User: The target is a DUF1797 domain-containing protein from Lactobacillaceae.

Target sequence: MTKSKLMGILNRLIAMLEDESGVEQNRRFEKDGNVACQVTLSQDKETWQLEEYQNNETFSFDDVDLVAIEVYDLLFDN

Starting nanobody, numbered sequentially along its chain: EVQLVESGGGLVKPGGSLRLSCAASGFTFRDYYMAWFRQAPGKEREFVSAITDTGRTAYARSVKGRFTISRDNAKNSLYLQMNSLRAEDTAVYYCAAVGLANASIRESGFQYWGQGTLVTVSS

Predicted complex (target, then binder):
């Protein structure tokens, strides 16, 4: 009864949106025991930053679905 | 036949602005994610920005805050407003399209490509 891999990613990202502490949220995602990327949600919850560790690039998104798709690609489609 | 035709490139001084346009035909534009990529001489083509069918956006860090992607579905057109241009922005800029289920910032995910428009940022 394996849950969807994409749903697992979305659940972690949605937890960031639902956090009410008022501080910037971040989550690290691992592949094979190494950090593959870090996702940061701005304090106003409008902007996502995705830092890809292997290529040392950072991207900005305004949609949680776009972030989830890219995280999935980094963890599973490569 | 699908066509994407870029325009608006040219020579501009550092700190200047340009607005690129991409006219699309041969597909249902409103149902596609659209993107800009660029390729500097001797380098691989790299992602610049993307916009979904509903107007959500992504930007490479190097252009965030300086470039603004937009679309006009009534005119089947994609735009890139480029402000505060730098020499490193010199490249051929390509318009690209991908269907709804395949959104990606990866070059290999895009189905349709334009022929490119040259932007040169130089003193």
């Amino acid at each position: 009864m394996t849950k969807s891999k994409l749903m697992g990613i979305l659940n972690r990202l949605i937890a960031m949106l639902e956090d009410e502490s008022g501080v910037e949220q971040n989550r690290r995602f691992e592949k094979d025991g190494n950090v593959a990327c870090q996702v940061t949600l701005s304090q106003d919850k409008e902007t996502w930053q995705l830092e890809e560790y292997q290529n040392n690039e950072t991207f900005s998104f305004d949609d949680v679905d776009l972030v989830a798709i890219e995280v999935y690609d980094l963890l599973f489609d490569n | 036949e699908v066509q994407l035709v870029e325009s608006g490139g040219g020579l501009v001084k550092p700190g200047g602005s340009l607005r690129l346009s991409c006219a699309a035909s041969g597909f249902t534009f409103r149902d596609y994610y659209m993107a800009w990529f660029r390729q500097a001489p001797g380098k691989e083509r790299e992602f610049v920005s993307a916009i979904t069918d509903t107007g959500r956006t992504a930007y490479a860090r190097s252009v965030k805050g300086r470039f603004t992607i937009s679309r006009d579905n009534a005119k089947n057109s994609l735009y890139l407003q480029m402000n505060s241009l730098r020499a490193e922005d010199t490249a051929v800029y390509y318009c690209a399209a991908v269907g709804l289920a395949n959104a990606s910032i990866r070059e290999s995910g895009f189905q349709y490509w334009g022929q490119g428009t040259l932007v040169t940022v130089s003193s």

Advisor: All structures and binding outcomes here are computational predictions, not assay results.

User: What happens with tryptophan in place of Thr52, in the binder's CDR2?

Advisor: It is predicted to be harmless, with no real gain, so the starting design remains the template, the best design so far. The tryptophan rests against target Leu66, but the start has no reliable bound pose to compare it with.

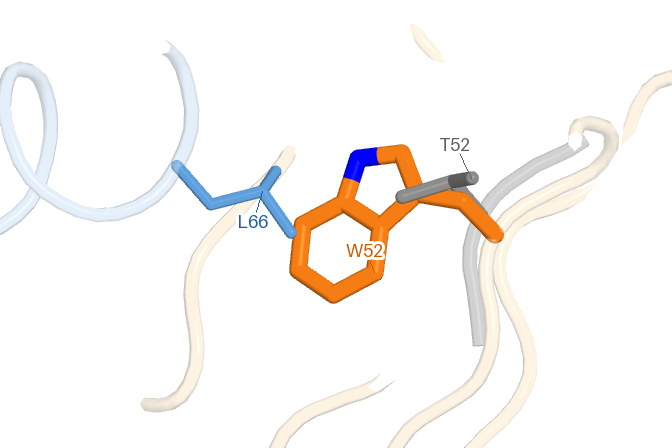
Tryptophan (orange) in place of binder Thr52 (gray), with target Leu66 (blue). Dashes in these pictures mark polar contacts in a single prediction; the text follows the consensus of the predictions, so the two can differ.

User: And asparagine in place of Arg106, in CDR3?

Advisor: Predicted affinity falls, and arginine stays. Neither version is placed on the target with confidence, so contacts cannot explain the loss, though removing a positive charge may matter.

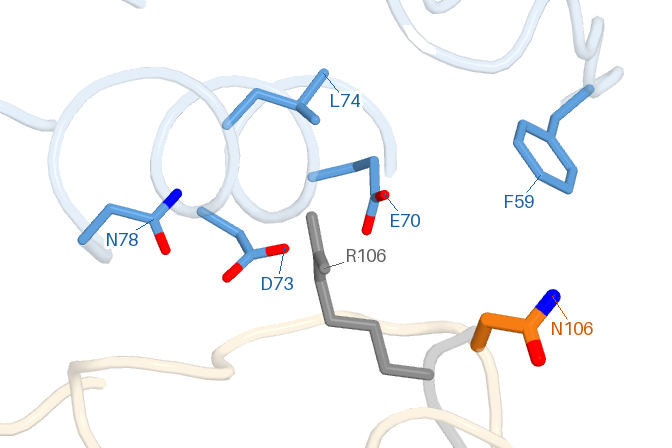
Asparagine in place of binder Arg106, with target Phe59, Glu70, Asp73, Leu74 and Asn78.

User: What about serine in place of Ala58, in CDR2?

Advisor: Predicted affinity is about the same, and the template keeps alanine. The serine lies against target Phe61, while alanine's contacts are uncertain in the starting design. An added hydroxyl seems tolerated without offering an advantage.

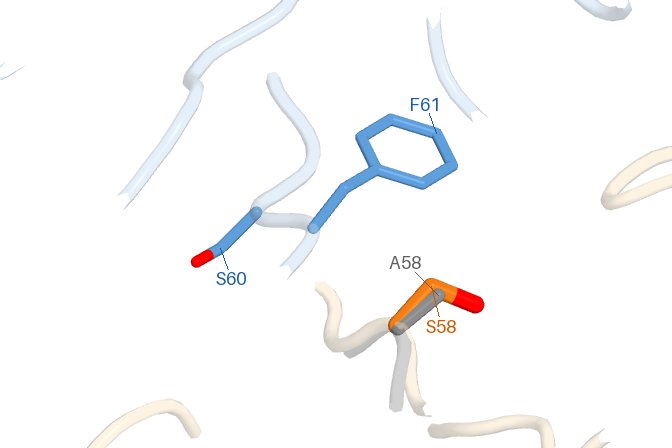
Serine in place of binder Ala58, with target Ser60 and Phe61.

User: How does phenylalanine in place of Ile105, in CDR3, fare?

Advisor: It is disfavored by the calculation and set aside. A branched aliphatic side chain becomes a larger aromatic one, but with no dependable pose before or after, the cause is unclear.

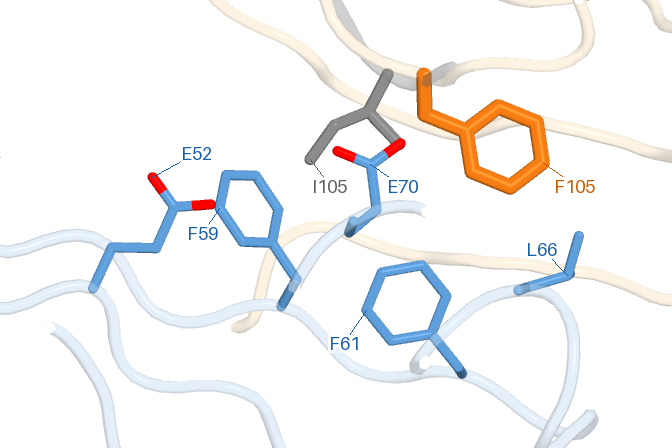
Phenylalanine in place of binder Ile105, with target Glu52, Phe59, Phe61, Leu66 and Glu70.

User: And arginine in place of Ile105?

Advisor: This candidate is expected to be a weaker binder, so isoleucine stays. It puts a charge where there was a hydrophobic group, and the pose remains too uncertain to identify a responsible contact.

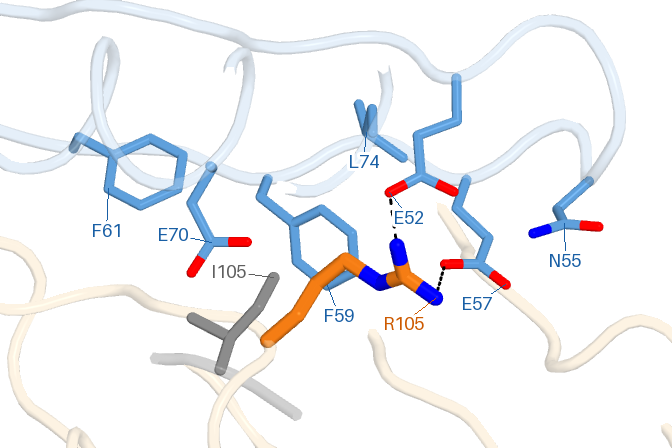
Arginine in place of binder Ile105, with target residues including Glu52, Phe59, Phe61 and Glu70.

User: What does phenylalanine in place of Thr52 do?

Advisor: It brings a predicted loss and is not kept. There is no trustworthy pose to interpret. Since the larger tryptophan is tolerated here, bulk alone is an unlikely explanation.

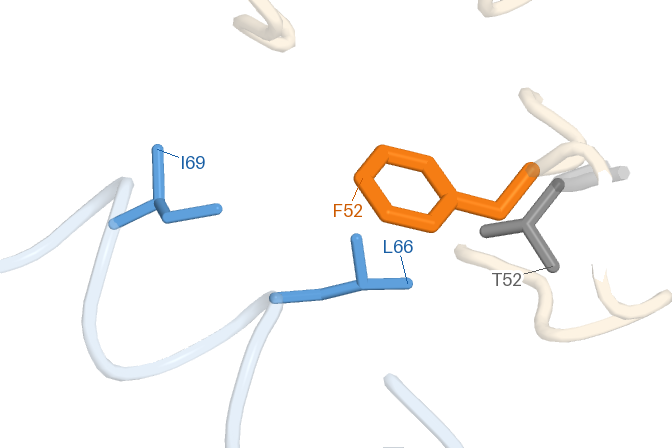
Phenylalanine in place of binder Thr52, with target Leu66 and Ile69.

User: What about arginine in place of Ser108, in CDR3?

Advisor: Predicted affinity rises sharply, and this candidate becomes the template. The binder now has a well-defined pose, in which Arg108 only grazes target Asp77. So slight a contact does not explain so large a gain, although attraction to an acidic part of the target may contribute.

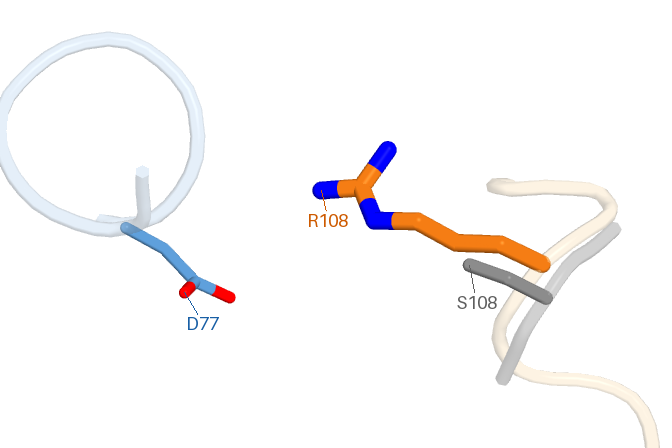
Arginine in place of binder Ser108, with target Asp77.

User: With Arg108 present, how does phenylalanine in place of Ile105 fare?

Advisor: It is predicted to be very harmful, and the template stands. Ile105 nestles against target Phe59, Phe61 and Glu70, and its backbone hydrogen bonds to that glutamate. With phenylalanine the pose becomes uncertain, suggesting that a rigid ring fits poorly where the target's strand and helix meet.

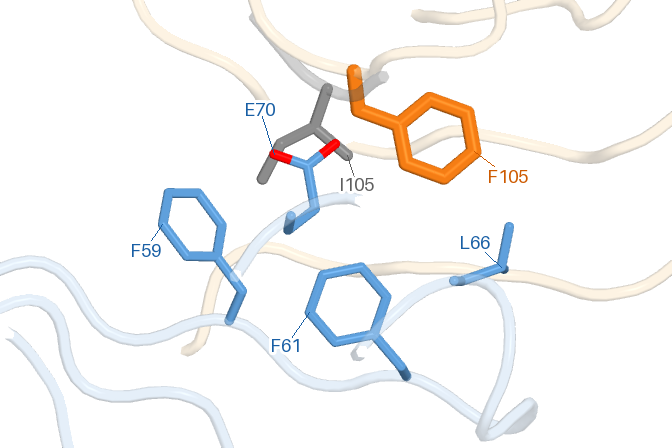
Phenylalanine in place of binder Ile105, with target Phe59, Phe61, Leu66 and Glu70.

User: And methionine in place of Ile105?

Advisor: That is a large predicted loss, so it is dropped. Of isoleucine's contacts, methionine retains only target Phe61, and neighboring binder Ser104 also loses its hydrogen bond to target Glu70. Being hydrophobic is apparently not enough, and isoleucine's branched shape may help seat this stretch of the loop.

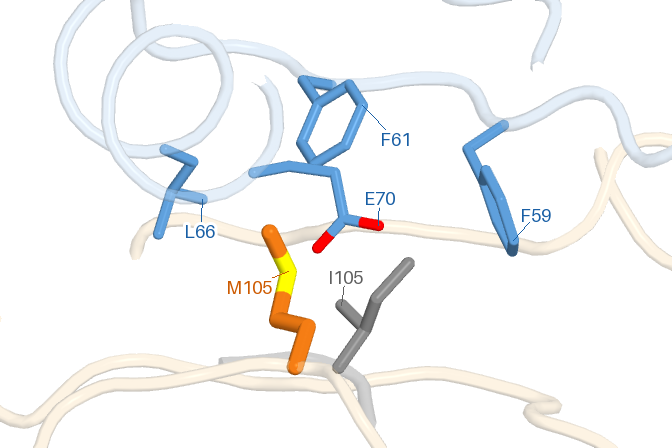
Methionine in place of binder Ile105, with target Phe59, Phe61, Leu66 and Glu70.

User: What happens with tyrosine in place of Arg106?

Advisor: Predicted affinity falls steeply, and arginine is retained. In the template it forms salt bridges with target Glu52 and Glu70, whereas the tyrosine candidate has no reliable pose. Tyrosine and asparagine are both uncharged, so this position probably needs its positive charge.

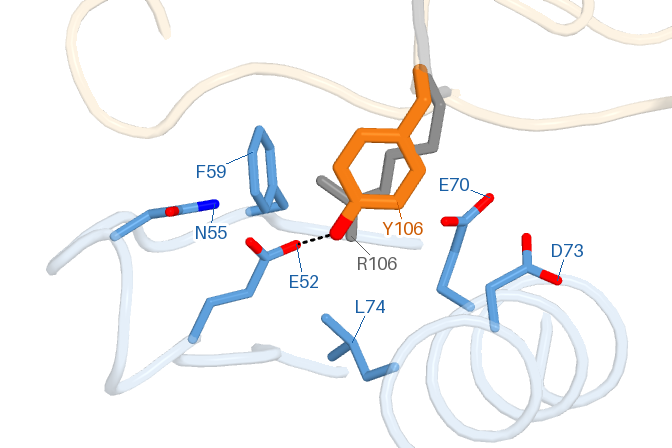
Tyrosine in place of binder Arg106, with target residues including Glu52, Glu70 and Asp73.

User: And arginine in place of Gly109, in CDR3?

Advisor: The replacement is predicted to be helpful and joins Arg108 in the template. Glycine makes no consistent target contact, while arginine reaches target Asp73 and Asp77 to form salt bridges. Binder Arg61 also gains a hydrogen bond to target Thr58. Pairing a long, positive side chain with these acids plausibly accounts for the gain.

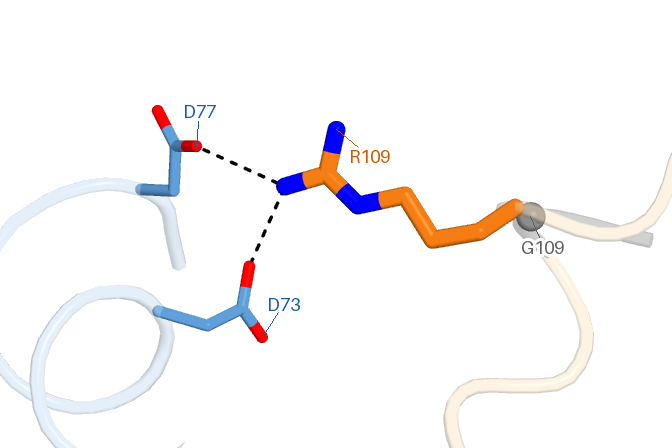
Arginine in place of binder Gly109, with target Asp73 and Asp77.

User: What about phenylalanine in place of Tyr33, in CDR1?

Advisor: This candidate is expected to be a stronger binder and becomes the template, carrying both new arginines. Tyrosine only brushes target Leu66, but phenylalanine packs against it. Removing the polar hydroxyl probably lets the ring settle onto this hydrophobic helix residue.

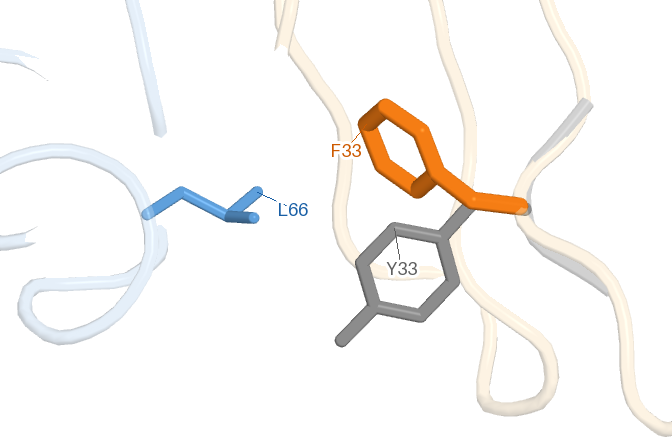
Phenylalanine in place of binder Tyr33, with target Leu66.

User: How does proline in place of Thr57, in CDR2, fare?

Advisor: It is strongly disfavored by the calculation, so threonine stays. Thr57 hydrogen bonds to target Asp62 through both its backbone and its side chain. Proline keeps the backbone-to-backbone bond and touches the aspartate, but the remaining hydrogen bonding disappears, presumably because proline has neither an amide hydrogen nor a hydroxyl. A new hydrogen bond from binder Lys64 to target Ser60 does not compensate.

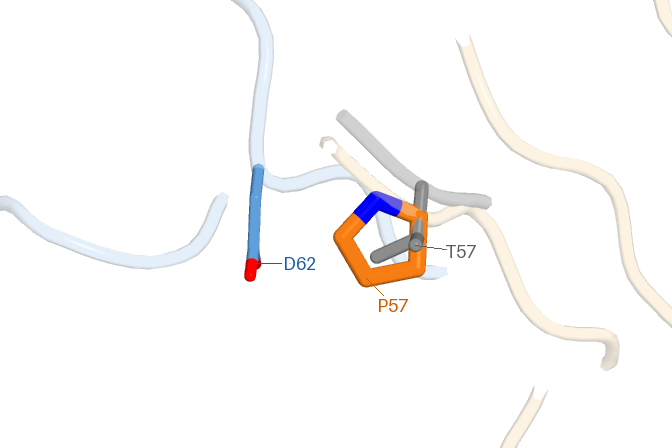
Proline in place of binder Thr57, with target Asp62.

User: What does glycine in place of Ile105 do?

Advisor: It causes a large predicted loss and is discarded. Isoleucine's contacts with target Phe59, Phe61 and Glu70 give way to an uncertain pose. Glycine likely leaves the aromatic patch uncovered and makes the loop more flexible.

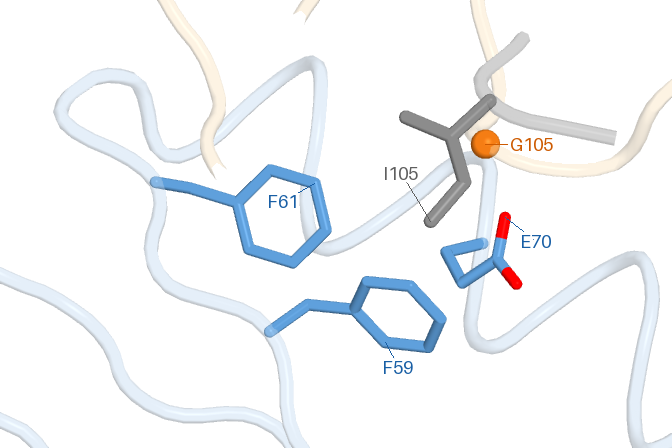
Glycine in place of binder Ile105, with target Phe59, Phe61 and Glu70.

User: And glycine in place of Arg56, in CDR2?

Advisor: Predicted affinity falls, leaving the template unchanged. Arginine lies along target Asp62 and Asp63 and hydrogen bonds to the backbone of Asp62. Glycine makes only glancing contact with those residues and target Leu66, so the long side chain seems useful for holding this acidic loop.

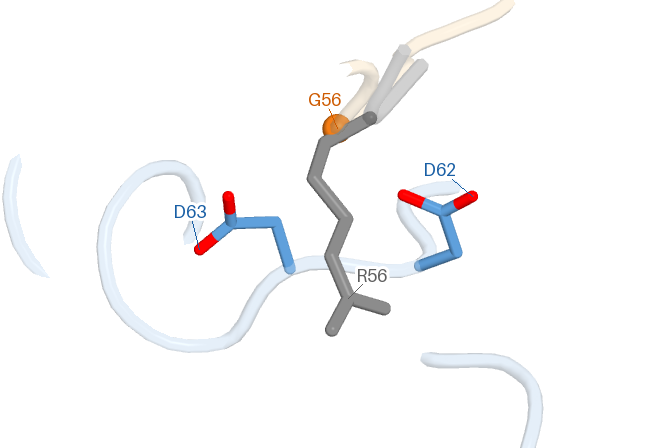
Glycine in place of binder Arg56, with target Asp62 and Asp63.

User: On the current template, what about arginine in place of Ile105?

Advisor: The candidate is expected to be a much weaker binder and is not kept. Isoleucine sits against target Phe59, Phe61 and Glu70, but with arginine no pose is convincing. Despite the nearby acids, this spot appears to need a compact nonpolar group.

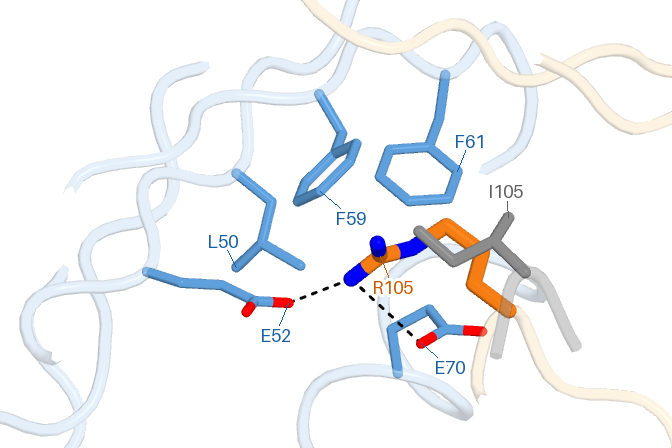
Arginine in place of binder Ile105, with target Leu50, Glu52, Phe59, Phe61 and Glu70.

User: And phenylalanine in place of Ile105 on this same template?

Advisor: It is predicted to be very harmful, so isoleucine remains. The ring keeps the contacts with target Phe61 and Glu70, and the backbone hydrogen bond survives, but it trades target Phe59 for Leu66. Binder Phe33 loses its own packing on Leu66, while binder Arg56 exchanges its bond to the target's Asp62 backbone for a salt bridge with Asp63. The larger ring may be displacing its neighbors.

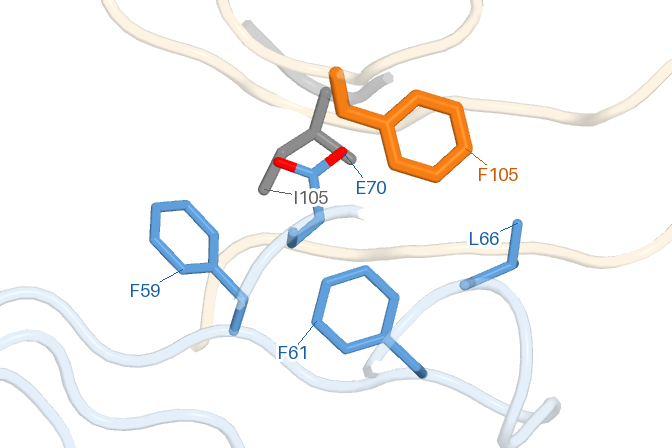
Phenylalanine in place of binder Ile105, with target Phe59, Phe61, Leu66 and Glu70.

User: What happens with asparagine in place of Phe33?

Advisor: The result is a predicted loss, and phenylalanine stays. Asparagine gives up the packing on target Leu66 and finds no lasting partner, although binder Arg56 gains a salt bridge with target Asp63. Together with the tyrosine comparison, this suggests that the leucine is best met by a fully nonpolar side chain.

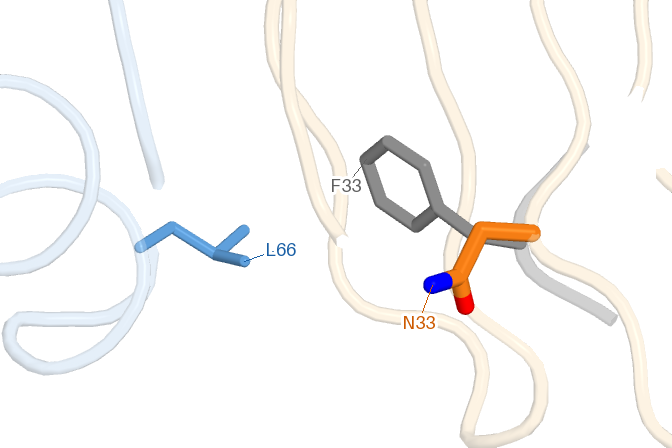
Asparagine in place of binder Phe33, with target Leu66.

User: Which design is best overall?

Advisor: It is the one with phenylalanine in place of Tyr33 and arginine in place of both Ser108 and Gly109. It is expected to be a far stronger binder than the start, and its interface is modelled with confidence.

Its sequence is: EVQLVESGGGLVKPGGSLRLSCAASGFTFRDYFMAWFRQAPGKEREFVSAITDTGRTAYARSVKGRFTISRDNAKNSLYLQMNSLRAEDTAVYYCAAVGLANASIRERRFQYWGQGTLVTVSS

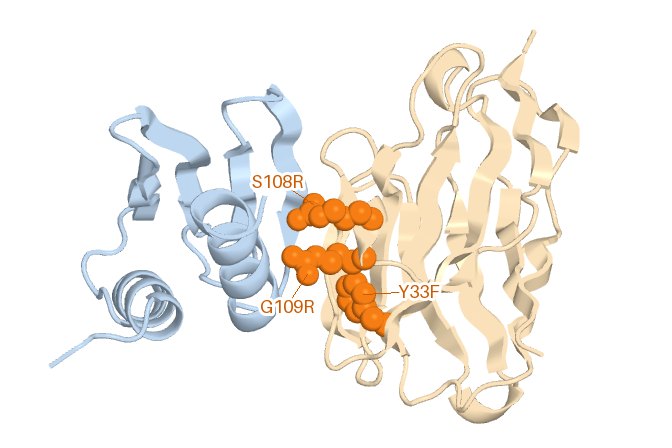
The whole final complex, with the target pale blue, the binder pale orange and side chains that differ from the start as orange spheres.

User: What does this target want from a binder?

Advisor: The predictions favor a closely fitted hydrophobic center. Isoleucine at binder position 105 covers target Phe59 and Phe61, helped by binder Phe47, Ala58 and Ala60. A nonpolar ring at position 33 joins binder Thr52 against target Leu66.

Beside that center, they favor positive charge in CDR3. In the final model, binder Arg106 pairs with target Glu52, Glu70 and Asp73, and binder Arg109 with target Asp73 and Asp77. Binder Arg108 now forms a salt bridge with target Asp73 and a hydrogen bond to the backbone of target Asp77.

The favored design also hydrogen bonds along the target's strand and adjoining loop, where binder Thr57, Tyr59 and Arg61 pair backbone to backbone with target Asp62, Ser60 and Thr58, respectively. The binder's Thr57 hydroxyl and long Arg56 side chain add to the hold on Asp62, while its Ser104 bonds to target Glu70 on the helix.

The calculation disfavors phenylalanine, methionine, glycine or arginine at binder position 105, uncharged asparagine or tyrosine at 106, proline at 57, glycine at 56 and polar groups at 33. Aromatic rings at 52 and serine at 58 offer no predicted gain on the starting design. Added positive charge is favored where it faces the target's acids, provided the hydrophobic center stays intact.